Side-chain substitutions in a minibinder against a bacterial four-helix bundle

The target is a four-helix bundle protein from bacteria, possibly one domain of a larger chain. Its site is a mostly helical surface with hydrophobic patches and scattered polar groups.

Target sequence: MRNFRELEIWQLGMQLAIKIYPLTEDWPQVHLFRLTAQILGASSAVPTNIAEGCGRSSDRDFKRYLEYALGEAFETETQVLLAFSYKLLTENEKDELIEDLHLLQRKINAFIQAIK

Starting binder, 66 residues: RRSYTLTPAQVRDFLEIVLEAVADKSDRAILALVEGIGRAAPDPAFRAAGEFRSLEELREYVRRLQ

The predicted pose of the binder on its target:
């Protein structure tokens, strides 16, 4: 049984989600139920999938939820790039988030590969 | 770029988005997410959301934010 709070991938996922939400708070309302909802949903789902996987009894199920988390991290990256193209993020904000996302994606993938 | 805290209504809107996005996850995983946000965020309405022990209590709290 794993304590997800001790996993670096969960901690990084939480840090990313917490960093993203305040960046969206001043986005135009026209984006609220599309782009804003998508980026907040995907970024929040990363640590949530990791925590869910830690509650599973088999390594196969754990790995599956980590794969879901990796997919959400890729979706989050896509939404960051789209938000930048709409000028909702500065270049510095986008670069910092992309760097964080690439680190998170690499670490989740490494964790998946280490499971049988 | 960001210079203000969220109003209770804005916190409600963001939490509704987040909770809908993770609705298929266990109560434990959802509560851990919201607790983490609440402890790190400067906004009072977010911090209070991190204090609930059940998803039912959290949803009731979110529903009352205005």
């Amino acid at each position: 049984m794993r304590n997800f709070r001790e996993l670096e991938i969960w901690q990084l996922g939480m840090q990313l989600a917490i960093k993203i939400y305040p960046l969206t708070e001043d986005w135009p309302q026209v984006h609220l139920f599309r782009l804003t909802a998508q980026i907040l949903g995907a970024s929040s789902a990363v640590p949530t999938n990791i925590a869910e996987g830690c509650g599973r009894s088999s390594d196969r199920d754990f790995k599956r939820y980590l794969e879901y988390a990796l997919g959400e991290a890729f979706e989050t990256e896509t939404q960051v790039l789209l938000a930048f193209s709409y000028k909702l993020l500065t270049e510095n904000e986008k670069d910092e988030l992309i760097e964080d996302l690439h680190l998170l994606q690499r670490k989740i993938n490494a964790f998946i590969q280490a499971i049988k | 770029r960001r210079s203000y805290t969220l109003t209770p209504a804005q916190v409600r809107d963001f939490l509704e988005i987040v909770l809908e996005a993770v609705a298929d996850k266990s109560d434990r995983a959802i509560l851990a997410l919201v607790e983490g946000i609440g402890r790190a965020a400067p906004d009072p309405a977010f911090r209070a959301a991190g204090e609930f022990r059940s998803l039912e209590e959290l949803r009731e709290y979110v529903r009352r934010l205005q």

At the start, the binder's first helix lay along target Ala37, Leu40, Gly41, Ser44, Ala45 and Thr48. The following loop reached target Glu52, and the second helix covered target Phe4, Met14, Ile18 and Ala51. All structures and outcomes here were computed, not measured. Every substitution is in the binder, and each trial was compared with the running best.

Trial 1 was L33F+A41V+F52A. Leu33, in the second helix, touched target Met14 and Ser44, while loop residues Ala41 and Phe52 had no lasting contact. The variant was predicted to bind better and became the running best. Phe33 kept both partners and added target Ala17, Pro47 and Thr48, suggesting that the ring filled this shallow surface more fully. Val41 and Ala52 made no steady contact. Binder Arg2 gained a salt bridge to target Asp26, and binder Lys25 left target Thr48. Phe33 was the likeliest contributor, though it was not tested alone.

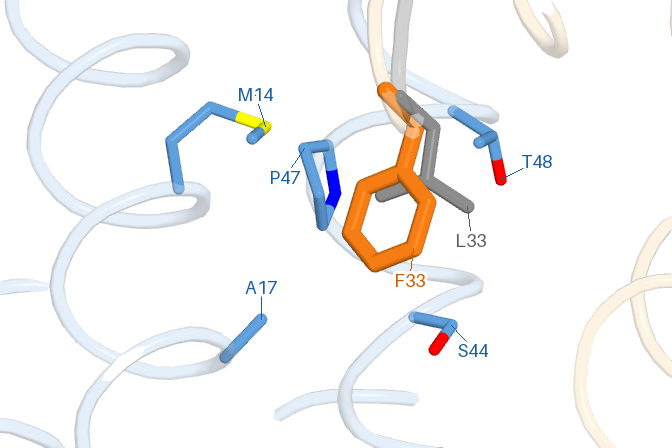
L33F beside target Met14, Ala17, Ser44, Pro47 and Thr48, with the old side chain gray, the new one orange and target residues blue. The close-ups each come from a single predicted structure, whose polar contacts are dashed; the text goes by what most predictions agree on, which may be fewer bonds.

Trial 2, L6H+A32I, changed a loop leucine lying against target Tyr21 and Glu25, and a second-helix alanine touching target Phe4. The pair was predicted to be severely damaging. No reliable complex emerged. Histidine may have been too polar a partner for the tyrosine ring, or branched isoleucine too bulky beside the phenylalanine.

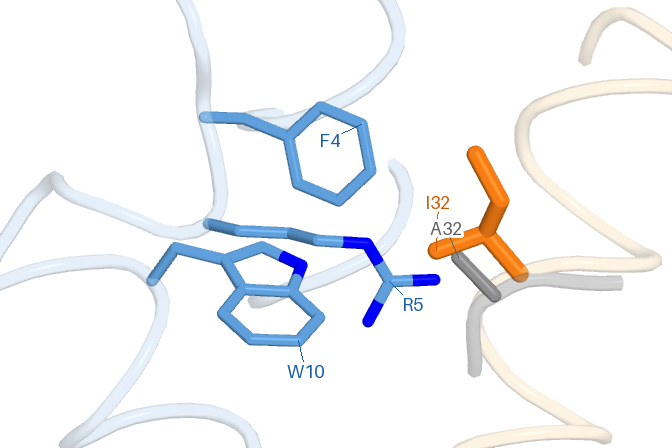
A32I with target Phe4, Arg5 and Trp10.

In trial 3, F14M+A29L, the original Phe14 reached from the first helix to target Tyr21 and Leu40, and Ala29 in the second helix met target Ala51. Predicted binding was far worse, with no dependable placement of the binder. Methionine gave up a rigid aromatic face, and leucine may have needed more room than the target allowed.

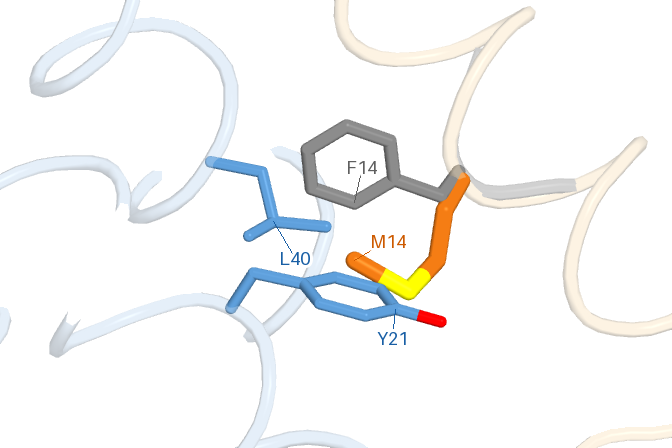
F14M near target Tyr21 and Leu40, with the variant laid onto the earlier design's pose.

Trial 4 combined A29L+F46Y. Ala29 again started against target Ala51, and Phe46, in the third helix, touched target Tyr21. This variant was also predicted to bind much worse, and its position on the target was uncertain. The shared leucine pointed to crowding at position 29, although the added hydroxyl at 46 could not be cleared.

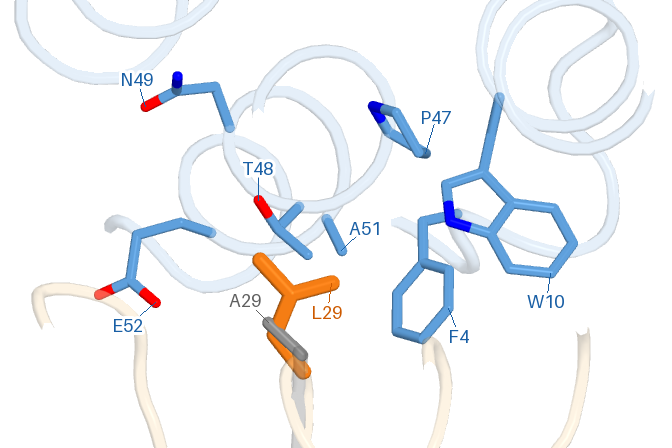
A29L near target Thr48, Ala51 and Glu52, overlaid on the earlier design's pose.

Trial 5 was F14Y+A29K+A40P, altering the binder's contacts with target Tyr21 and Leu40, with Ala51, and with Ile18, respectively. The combination was predicted to be highly damaging and gave no trustworthy complex. Lysine put a long, charged chain where a methyl group had sat, and proline, lacking a backbone NH, could have distorted the end of the second helix. The tyrosine's own effect could not be separated.

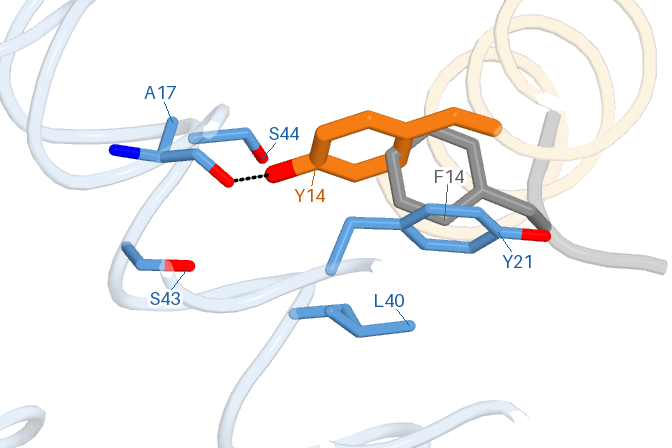
F14Y with target Ala17, Tyr21, Leu40, Ser43 and Ser44.

Trial 6 made L6K+K25A+A40V. Leu6 lay against target Tyr21 and Glu25, loop residue Lys25 hydrogen-bonded to target Asn49 and leaned on Glu52, and Ala40 touched target Ile18. The result was predicted to bind far worse. Lys6 kept its partners and formed a salt bridge with Glu25, and Val40 still met Ile18, but Ala25 only grazed target Thr48 and Glu52. Binder Ile17, Phe33 and Ile37 also lost contacts. The new charge pair apparently could not offset the missing hydrogen bond and looser packing.

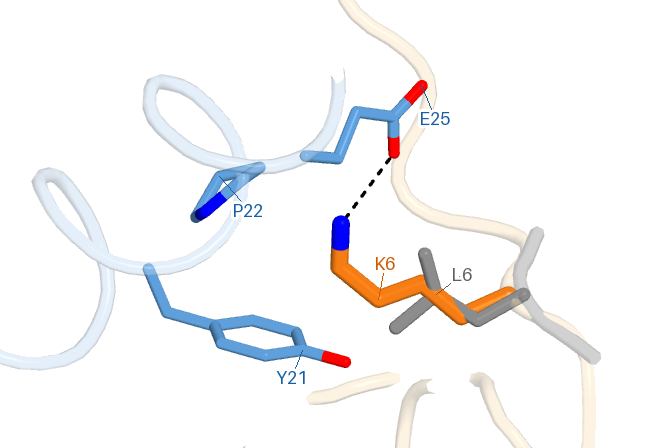
L6K beside target Tyr21, Pro22 and Glu25.

Trial 7, L6W+Q10M+A40Q, replaced Leu6 at target Tyr21 and Glu25, first-helix Gln10, which brushed that glutamate, and Ala40 at target Ile18. It was predicted to bind worse. The new side chains reached the same partners as the old ones, while binder Ile37 lost target Ala17. Extra bulk gained no new partners and may have nudged the second helix away.

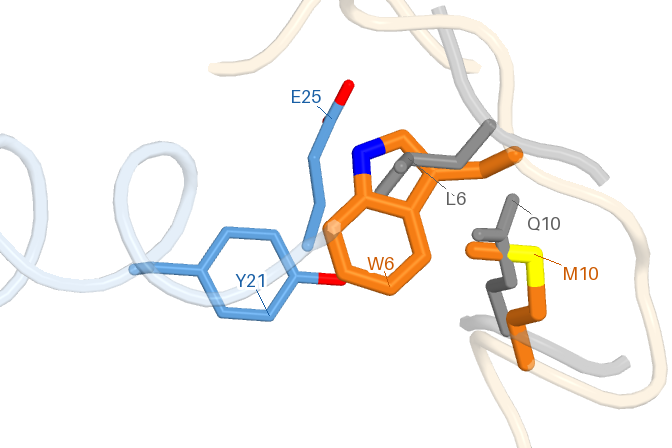
L6W and Q10M with target Tyr21 and Glu25.

Trial 8 was S3R+V22S+F33V. The loop residue Ser3 made a backbone hydrogen bond to target Glu25, first-helix Val22 rested on target Ser44 and Thr48, and Phe33 spanned the patch from target Met14 to Pro47. These substitutions were predicted to be very damaging, and the binder could not be placed reliably. Shrinking both Val22 and Phe33 probably removed too much nonpolar surface from the middle of the interface.

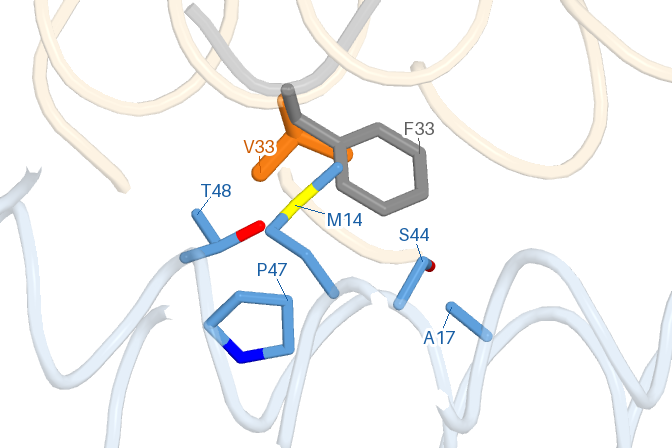
F33V with target Met14, Ala17, Ser44, Pro47 and Thr48.

Trial 9, A29M+A40I, enlarged the alanines facing target Ala51 and Ile18. Predicted binding fell sharply, leaving no credible bound arrangement. Both replacements were hydrophobic, so size looked a likelier problem than polarity. Alanines like these can let a helix sit close to its partner.

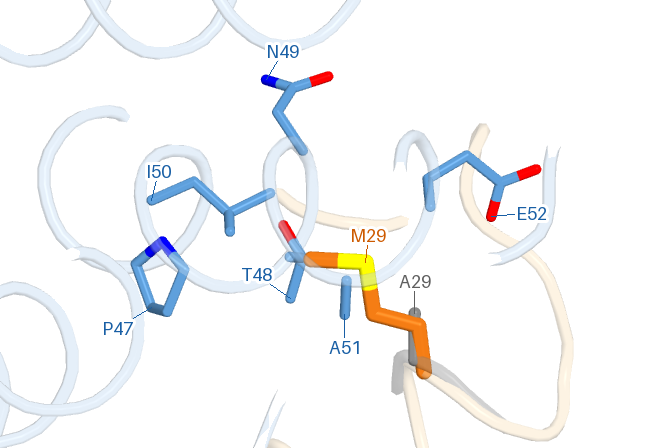
A29M near target Thr48, Ala51 and Glu52, superimposed on the earlier design's pose.

Trial 10 brought R28G+I37V+F46L. In the second helix, Arg28 touched target Phe4 and Ile37 covered target Met14, Ala17 and Ile18, while Phe46 met target Tyr21. The set was predicted to be advantageous and was carried forward. Gly28 and Val37 made only light contact, and Leu46 kept Tyr21. Binder Gln10 gained a hydrogen bond to the backbone of target Glu25, and binder Val22 reached target Ala45, although binder Ser3 lost its hydrogen bond and Ile17 slipped off target Leu32. Smaller side chains may have let the binder settle differently, but the contacts did not clearly explain the gain.

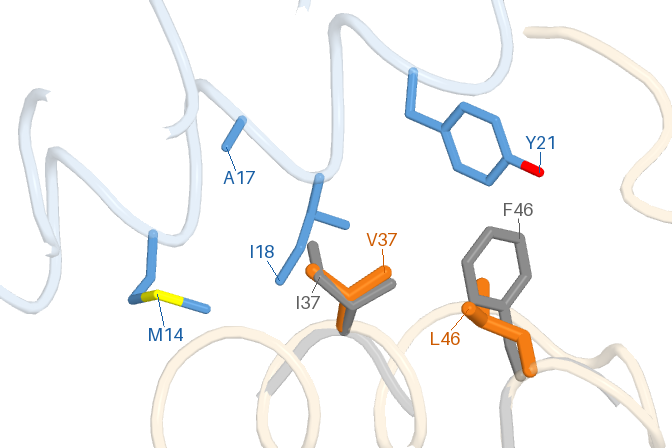
I37V and F46L with target Met14, Ala17, Ile18 and Tyr21.

Trial 11 was D13N+A32M. Asp13, in the first helix, touched target Leu32, and Ala32 touched target Phe4. The variant was predicted to bind considerably worse. Asn13 had no steady partner, whereas Met32 reached both Phe4 and target Arg5. As in trial 2, a larger residue at 32 accompanied a loss, suggesting limited room, though the change at 13 may have mattered too.

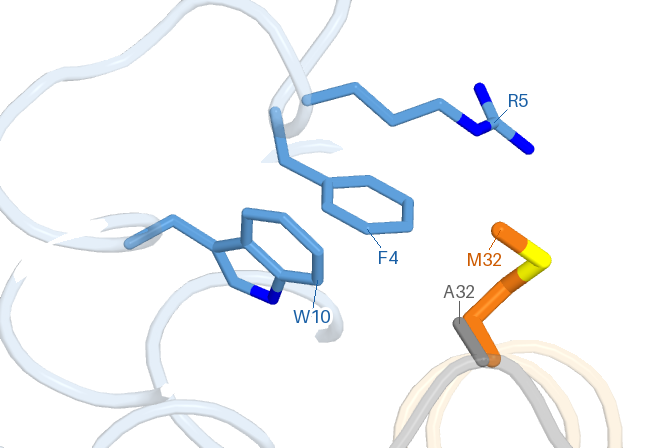
A32M beside target Phe4, Arg5 and Trp10.

Trial 12, R39E+D43A, changed a second-helix arginine and a nearby loop aspartate, neither in steady contact with the target. It was predicted to bind better and became the running best. The new residues also stayed clear of the target, so contacts offered no explanation. An effect on the binder's own fold or charge distribution was possible.

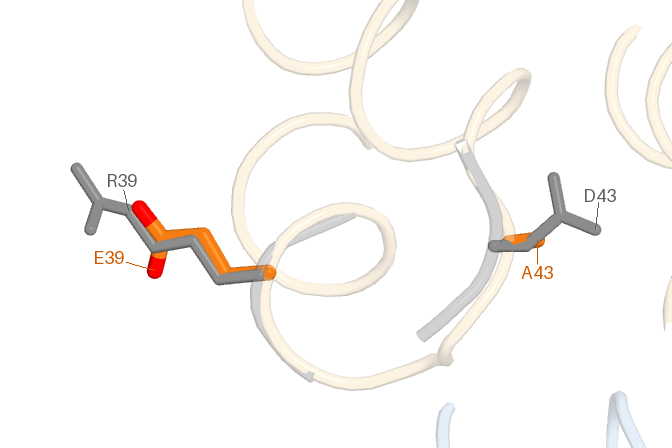
R39E and D43A, with no target residue close enough to be drawn.

Trial 13 paired R1E+A29D. Arg1, at the binder's N-terminus, had no stable contact, and Ala29 now sat lightly against target Thr48, Ala51 and Glu52. The pair was predicted to be strongly damaging, with no convincing complex. Aspartate would have brought extra bulk and a negative charge next to Glu52, and Glu1 may have been unwelcome near target Asp26.

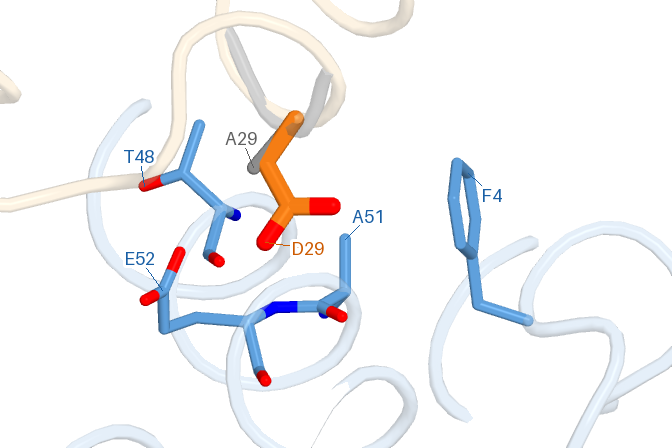
A29D near target Phe4, Thr48, Ala51 and Glu52, laid onto the earlier design's pose.

Trial 14 was L6I+F14Y+S26T. Leu6 touched target Tyr21 and Glu25, Phe14 touched target Tyr21 and Leu40, and loop residue Ser26 hydrogen-bonded to target Glu52 through both backbone and side chain. Together the substitutions were predicted to be advantageous, and they were kept. Ile6 and Tyr14 retained their partners. Thr26 preserved the hydrogen bonds and also packed against Glu52, plausibly through its extra methyl group. Binder Val41 reached target Ile18, while binder Val22 left target Ala45. Tyrosine could evidently fit at 14, shifting suspicion in trial 5 toward the lysine and proline.

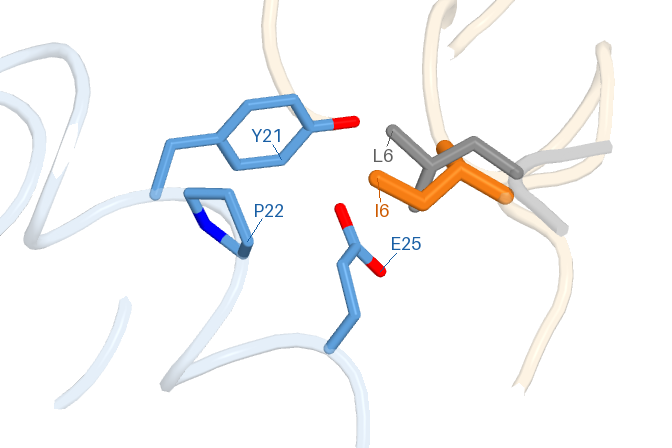
L6I with target Tyr21, Pro22 and Glu25.

Trial 15 made I6T+A21L+V22I. Ile6 lay against target Tyr21 and Glu25, first-helix Ala21 sat over target Gly41, and Val22 touched target Ser44 and Thr48. The design was predicted to bind much worse. Thr6 hydrogen-bonded to Glu25 but lost Tyr21, Leu21 stayed on Gly41, and Ile22 traded Thr48 for target Ala45. Binder Gln10 lost Glu25, and binder Ile17 shifted from target Leu40 toward Leu32. Glycine permits a very close approach, so larger residues opposite it may have levered the first helix out of place.

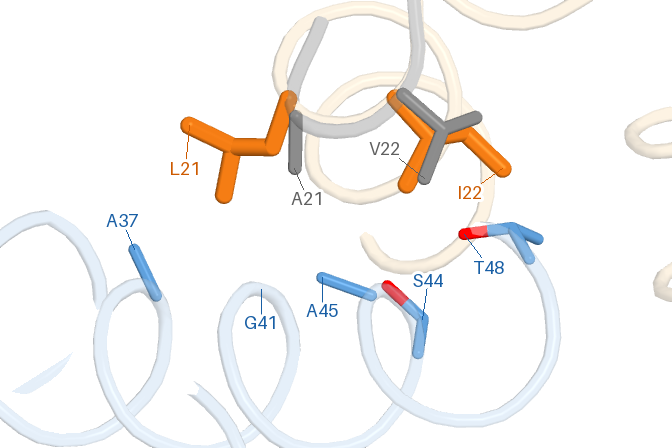
V22I and A21L with target Ala37, Gly41, Ser44, Ala45 and Thr48.

Trial 16 was I17R+K25R+F33V. Ile17, in the first helix, covered target Ala37 and Leu40, Lys25 hydrogen-bonded to target Asn49 and touched Thr48 and Glu52, and Phe33 filled its central patch. Predicted binding was far worse, and no reliable complex was found. Arg17 would have put a charge on a hydrophobic surface, while Val33 again removed the ring. Either could have masked the effect of Arg25.

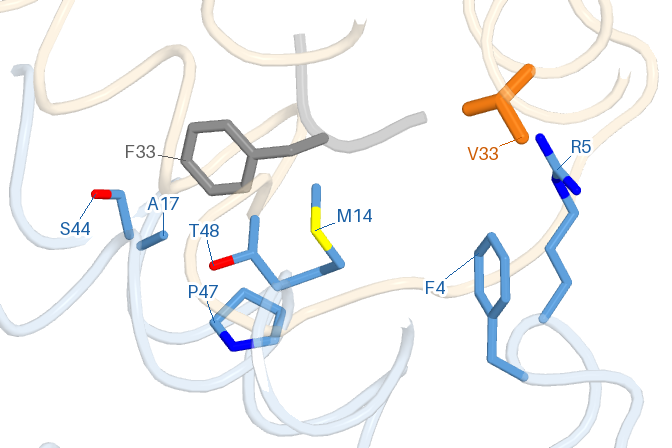
F33V near target Met14, Ala17, Ser44, Pro47 and Thr48, overlaid on the earlier design's pose.

The best design overall came from trial 14 and carried L6I+F14Y+S26T+R28G+L33F+I37V+R39E+A41V+D43A+F46L+F52A. It was predicted to bind far better than the start, with a confidently modelled interface.

Final binder sequence: RRSYTITPAQVRDYLEIVLEAVADKTDGAILAFVEGVGEAVPAPALRAAGEARSLEELREYVRRLQ

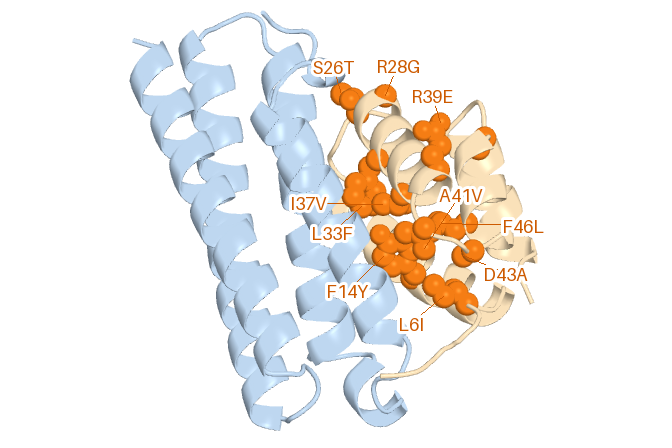
The whole final complex, with the target pale blue, the binder pale orange and side chains that differ from the start as orange spheres.

Since substitutions always came in groups, the lessons for single positions are inferences. The predictions favored a hydrophobic center, with binder Phe33 across target Met14, Ala17, Ser44, Pro47 and Thr48, binder Ile17 on target Ala37 and Leu40, and binder Val18 and Val22 beside target Ser44. Around target Tyr21 and Ile18, they favored an aromatic residue at binder position 14 and medium aliphatic residues at 6, 37, 41 and 46.

At the edges, the favored design used polar groups. Binder Lys25 hydrogen-bonded to target Asn49, binder Thr26 to target Glu52 and binder Gln10 to target Glu25, while binder Arg1 and Arg2 formed salt bridges with target Asp26.

The predictions also favored alanine at binder positions 21, 29, 32 and 40, since every variant that replaced one fared worse, with the most repeated evidence at 29 and 40. They argued against adding bulk there, shrinking Phe33, putting charge on the hydrophobic center, or giving up existing packing for a new polar contact.